Scientist: The target is a multidrug transporter from Ruminococcus, possibly just one domain of it.

Target sequence: MLQKNDIIKNRQEERIKWIFQRKVGTYLKKLLPKWQETYMERLIKEYISLLNEEKLASEKFWELEKRINKDKRSPGVIVPYRKSDVMMILLKLINDSVITFDDLDEFSDNIKGSLKFITGADQAYQEQGDVTK

Starting binder: NSRLEEAGEALIDFLESLARYLERKLREIEGLSPEAREEEEEFFREERGTYLRAARRAAARFRRLLAAQ

Predicted complex (target, then binder):
Amino acid sequence: MLQKNDIIKNRQEERIKWIFQRKVGTYLKKLLPKWQETYMERLIKEYISLLNEEKLASEKFWELEKRINKDKRSPGVIVPYRKSDVMMILLKLINDSVITFDDLDEFSDNIKGSLKFITGADQAYQEQGDVTK
Amino acid sequence: NSRLEEAGEALIDFLESLARYLERKLREIEGLSPEAREEEEEFFREERGTYLRAARRAAARFRRLLAAQ
Repeated sequence: MLQKNDIIKNRQEERIKWIFQRKVGTYLKKLLPKWQETYMERLIKEYISLLNEEKLASEKFWELEKRINKDKRSPGVIVPYRKSDVMMILLKLINDSVITFDDLDEFSDNIKGSLKFITGADQAYQEQGDVTK
Repeated sequence: NSRLEEAGEALIDFLESLARYLERKLREIEGLSPEAREEEEEFFREERGTYLRAARRAAARFRRLLAAQ
């Protein structure tokens, strides 16, 4: 009796998680190109600033090449899209400052809360805000 | 308590996602030509280190929540 009800409840919970993960993945797939374009606009501004520095042309050339090689590893520039990687993609986008938590308004409070806990954003006020309090 | 439960779930979900991600990255690197492998291995070690440190910090935060109960 309890075993049957527990099995039904577990299957319901698994179905809800699957639907939720699929919805989050679909939404990420739609938004990611927009975030990437905005992020690469910011990168282009940084590259222009780099190229305007008072340095030898050759130094700036190789610094730019090194910078592009580094930046293209960010999911804000390019990432193989896999729905199983949604959590890691979002986390890396936040860590790279491609997006902020404000960009996640369409995502559930549970996802946002999880990301805030893992990144420490919900505790950032404690270390920085405790200094000001 | 709800805050403790939420933090525990976040930590577990993160660790599961990280494990799947790292396992896949290792398999992808094993499939590379020797010429391509060294740079990808270095990037992998740096990325793994970054997220393992994040996991340790989150675990420490979780322990503090547990103690504060």

Colleague: Every structure and outcome here comes from computation, not from an assay.

Scientist: The binder's A58, in helix 2, rests against the target's I118. Is A58M positive, negative or null for affinity?

Colleague: Strongly negative, by prediction. Methionine touches the target's F117 as well as I118, but probably crowds a space suited to a small residue. The starting design remains the incumbent.

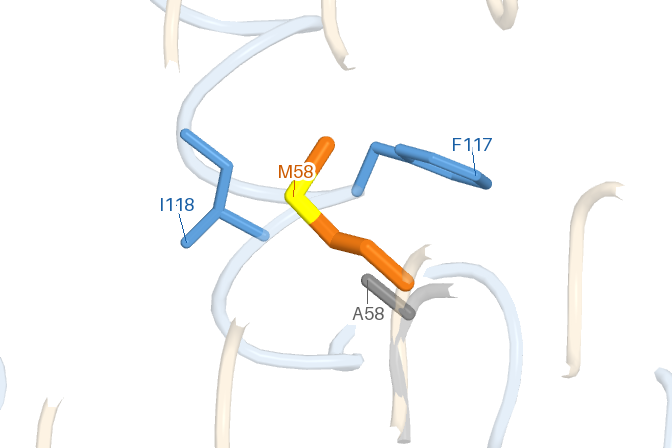
A58M beside target F117 and I118, with the old side chain gray, the new one orange and target residues blue. Only one of the repeated predictions is pictured each time, with dashes for its possible hydrogen bonds; a bond that most other predictions lack is treated as absent in the text.

Scientist: E6, in binder helix 1, has no steady target contact. Does E6F improve recognition?

Colleague: Yes, predicted recognition improves, and this variant becomes the incumbent. The ring lies against the target's N110, G113 and S114. That packing may help, though so may simply removing the glutamate.

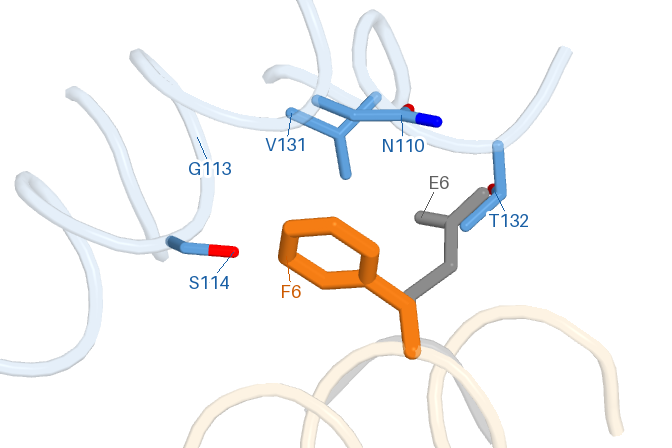
E6F with target N110, G113 and S114.

Scientist: The binder's F43, in helix 2, leans on the target's R73. Which way does F43H push binding?

Colleague: Nowhere much, in the prediction. Histidine keeps the packing and adds a hydrogen bond to R73, so either ring seems to serve. F43 stays.

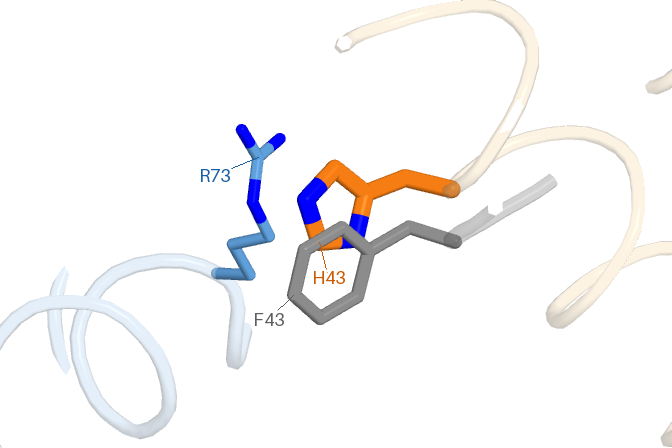
F43H with target R73.

Scientist: Y51, in binder helix 2, contacts the target's M88, L91 and K92. Does Y51W gain or lose affinity?

Colleague: It gains predicted affinity, and the incumbent now carries E6F+Y51W. Tryptophan keeps those partners and reaches the target's N95, its larger ring probably covering the patch more fully. The binder's F14 also picks up target M87, and its S17 moves from M88 to M87.

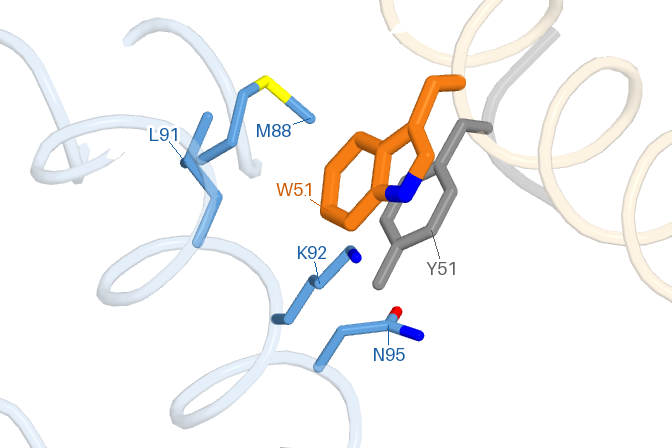
Y51W with target M88, L91, K92 and N95.

Scientist: K25, in binder helix 1, has no stable partner on the target. How would a version with K25E compare?

Colleague: Its predicted affinity is far lower, so K25 stays. Glutamate forms a salt bridge with the target's K92, but the binder's pose shifts. The new pairing may come at the expense of a better overall fit.

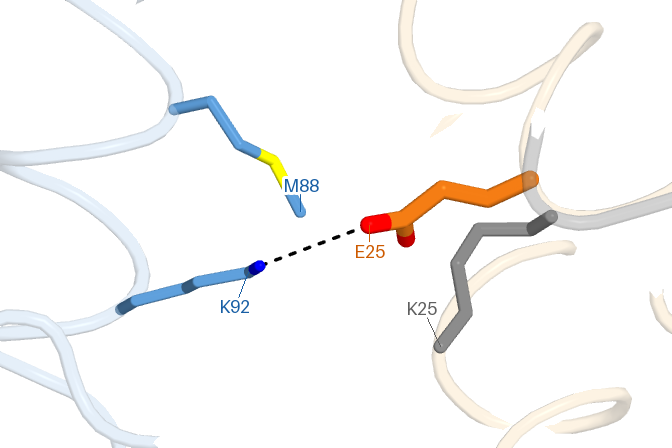
K25E with target M88 and K92, the old binder laid onto the new pose.

Scientist: The binder's L18, in helix 1, sits against the target's M88. How do you rate L18E?

Colleague: Negative, most likely, and it is dropped. Glutamate only grazes M88, although the binder's S17 regains that contact. A charged group is presumably a poor substitute for leucine beside a greasy methionine.

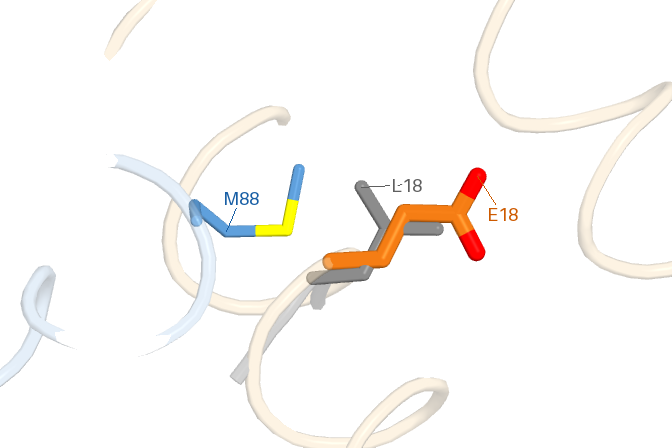
L18E with target M88.

Scientist: L11, also in binder helix 1, just brushes the target's I118. Is recognition better with L11D?

Colleague: No, it is predicted to be much worse, so L11 stays. Aspartate only brushes the target's F117, and such faint contacts don't explain the loss. Perhaps leucine supports the binder's own core, where a charge would be costly.

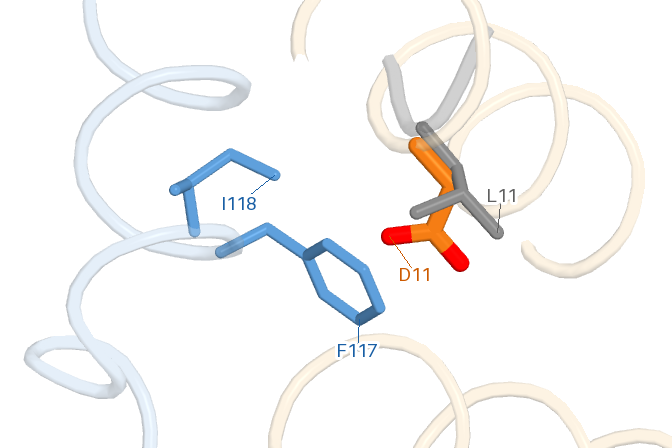
L11D with target F117 and I118.

Scientist: D13, in binder helix 1, touches the target's M87. In which direction does D13L move binding?

Colleague: Predicted binding stays put, and D13 is kept. Leucine adds the target's I16, I19 and F20 to M87, and the binder's E9 pairs with target R15. The contacts don't explain why this brings no gain.

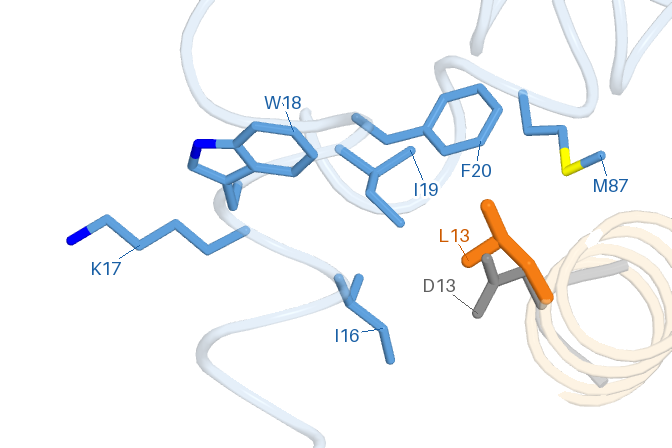
D13L with target I16, I19, F20 and M87.

Scientist: R3, near the start of binder helix 1, makes no lasting target contact. Is R3Y a gain or a loss?

Colleague: Neither; modelled affinity is about the same, and R3 remains. Tyrosine hydrogen-bonds to the target's D122, but an outlying bond probably competes with water and earns little.

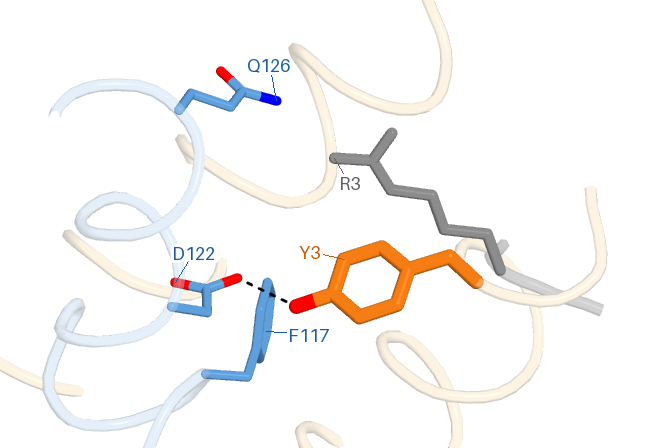
R3Y with target F117, D122 and Q126.

Scientist: The binder's F62, in helix 2, hardly reaches the target's F117. Imagine the incumbent with F62L.

Colleague: Expect comparable affinity. Leucine is just as marginal to F117, which suggests either hydrophobic residue will do. The incumbent stands.

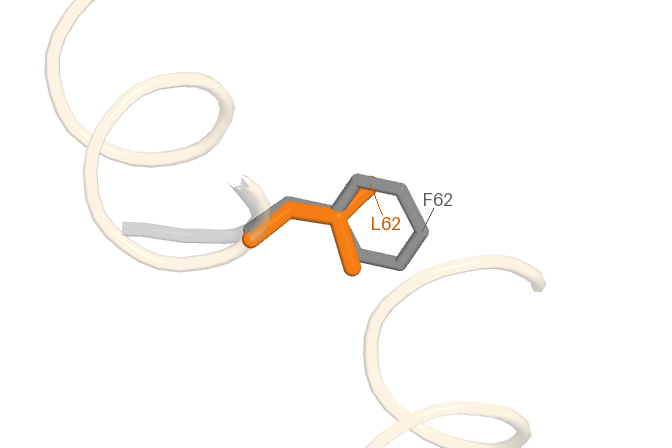
F62L, with no target residue close enough to be drawn.

Scientist: Back in binder helix 1, F6 lies against the target's N110, G113 and S114. Positive, negative or null for F6K?

Colleague: Null, most likely, and F6 is retained. Lysine holds no steady target contact, so the ring's packing looks dispensable. The earlier gain may owe more to losing glutamate, though the comparison is indirect because W51 is now present.

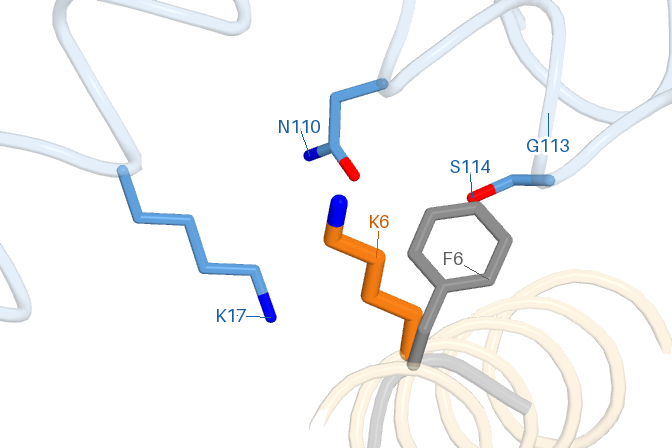
F6K with target K17, N110, G113 and S114.

Scientist: Take the binder's L18 again, against target M88. Does L18I improve recognition?

Colleague: No, predicted recognition worsens, and leucine stays. Isoleucine still meets M88, but the binder's F14 loses target M87 and M88, and its W51 loses N95. New contacts elsewhere, including a salt bridge from binder E16 to target K17, don't compensate. Branching close to the backbone may unsettle the neighbouring packing.

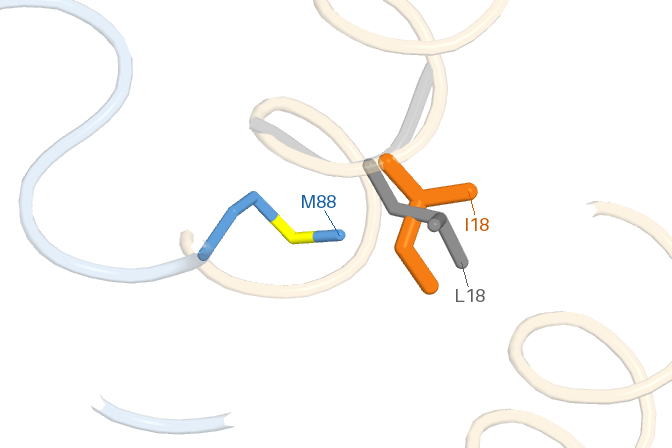
L18I with target M88.

Scientist: R61, in binder helix 2, rests on the target's F117, hydrogen-bonds to its backbone and forms a salt bridge with target D122. Which way does R61D push binding?

Colleague: Neither way appreciably, by prediction. Aspartate loses both polar links but still touches F117, and it contacts and hydrogen-bonds to the target's Q123. Those may compensate, or the arginine's links may matter little. R61 stays.

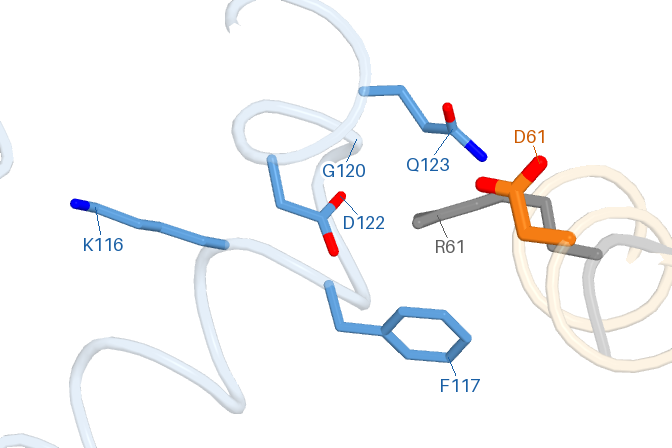
R61D with target F117, D122 and Q123.

Scientist: With the binder's L18 still on target M88, does L18Y gain or lose affinity?

Colleague: It loses heavily in the prediction and is set aside. No reliable pose emerges, so there are no new contacts to interpret. Tyrosine may be too bulky; along with glutamate and isoleucine, it suggests this site favors leucine's shape as well as its hydrophobicity.

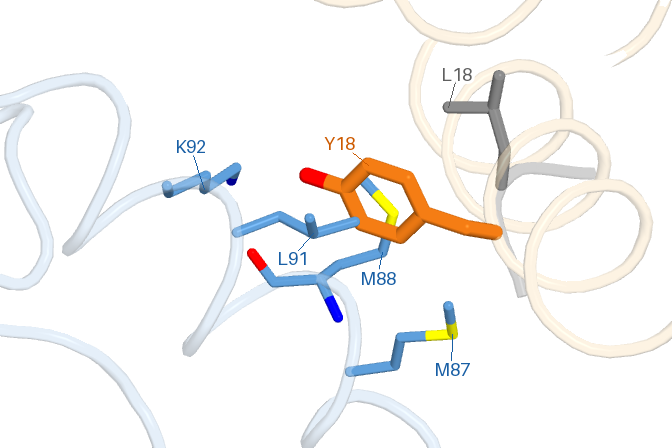
L18Y with target M87, M88, L91 and K92, the variant laid onto the earlier design's pose.

Scientist: In the incumbent, A58 of helix 2 only skims the target's F117 and I118. How would a version with A58G compare?

Colleague: Predicted affinity is roughly unchanged, and A58 remains. Glycine skims just F117. Given the methionine result, staying small seems to matter more here than making contact.

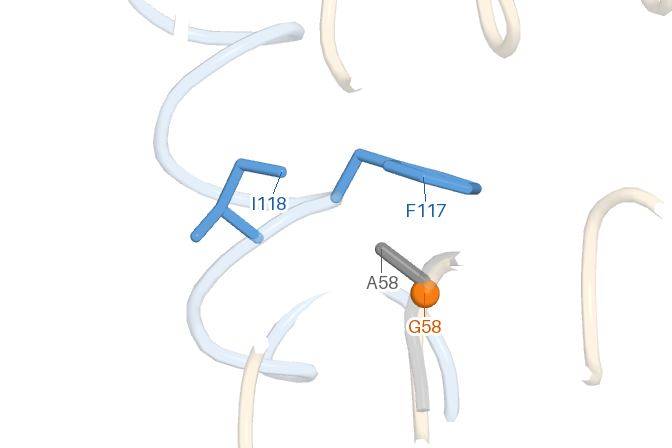
A58G with target F117 and I118.

Scientist: E28, in binder helix 1, makes slight contact with the target's R82. How does E28D rate?

Colleague: Null, most likely, so E28 is kept. Aspartate retains the charge and the slight contact, and the binder's A10 picks up target F117. The length of this peripheral acid appears unimportant.

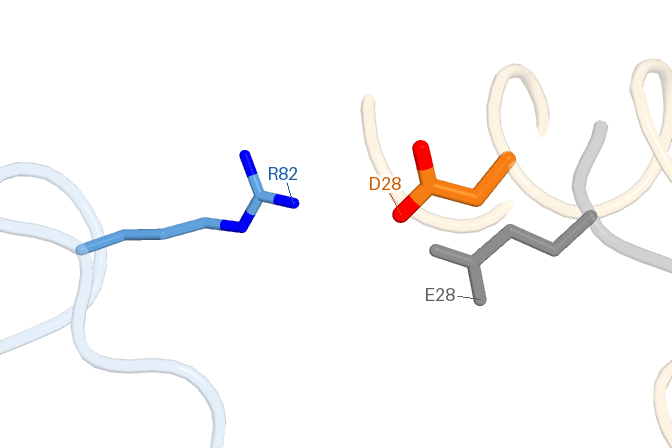
E28D with target R82.

Scientist: Which design comes out best overall?

Colleague: The one carrying E6F+Y51W. It is predicted to bind far better than the start, with a confidently modelled interface.

Final binder: NSRLEFAGEALIDFLESLARYLERKLREIEGLSPEAREEEEEFFREERGTWLRAARRAAARFRRLLAAQ

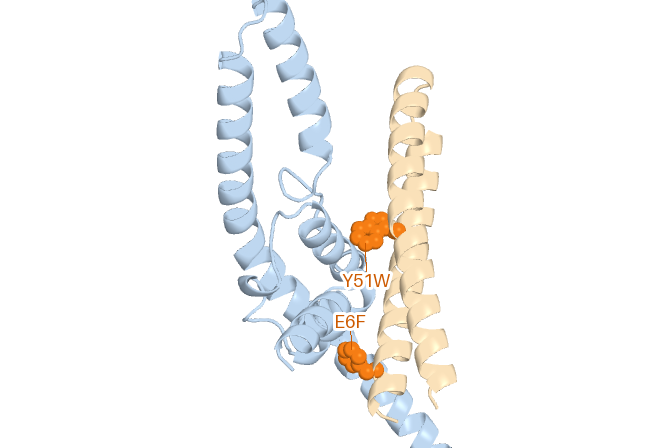
The whole final complex, with the target pale blue, the binder pale orange and the side chains that differ from the start as orange spheres.

Scientist: What does this target want from a binder?

Colleague: The predictions favor well-fitted hydrophobic packing around the target's M87, M88, L91 and I118. The binder supplies it with F14, L18, Y21 and W51. Leucine beats every alternative tried at 18, and tryptophan beats tyrosine at 51. Near the target's F117 and I118, they favor a small residue at binder position 58, and leucine over aspartate at 11. At binder position 6, phenylalanine beats glutamate, but lysine does about as well as the ring.

Around that centre, the binder's R24, E40 and E47 form modelled salt bridges with the target's D85, R73 and K92, respectively. Their importance is untested, as is that of F14 and Y21. Binder positions 3, 13, 28, 43, 61 and 62 tolerate the changes tried.

The predictions argue against methionine's bulk at 58, an acid at 11, 18 or 25, and isoleucine or tyrosine at 18. They favor preserving the central fit over collecting extra contacts, since a new hydrogen bond or salt bridge often brings no predicted gain.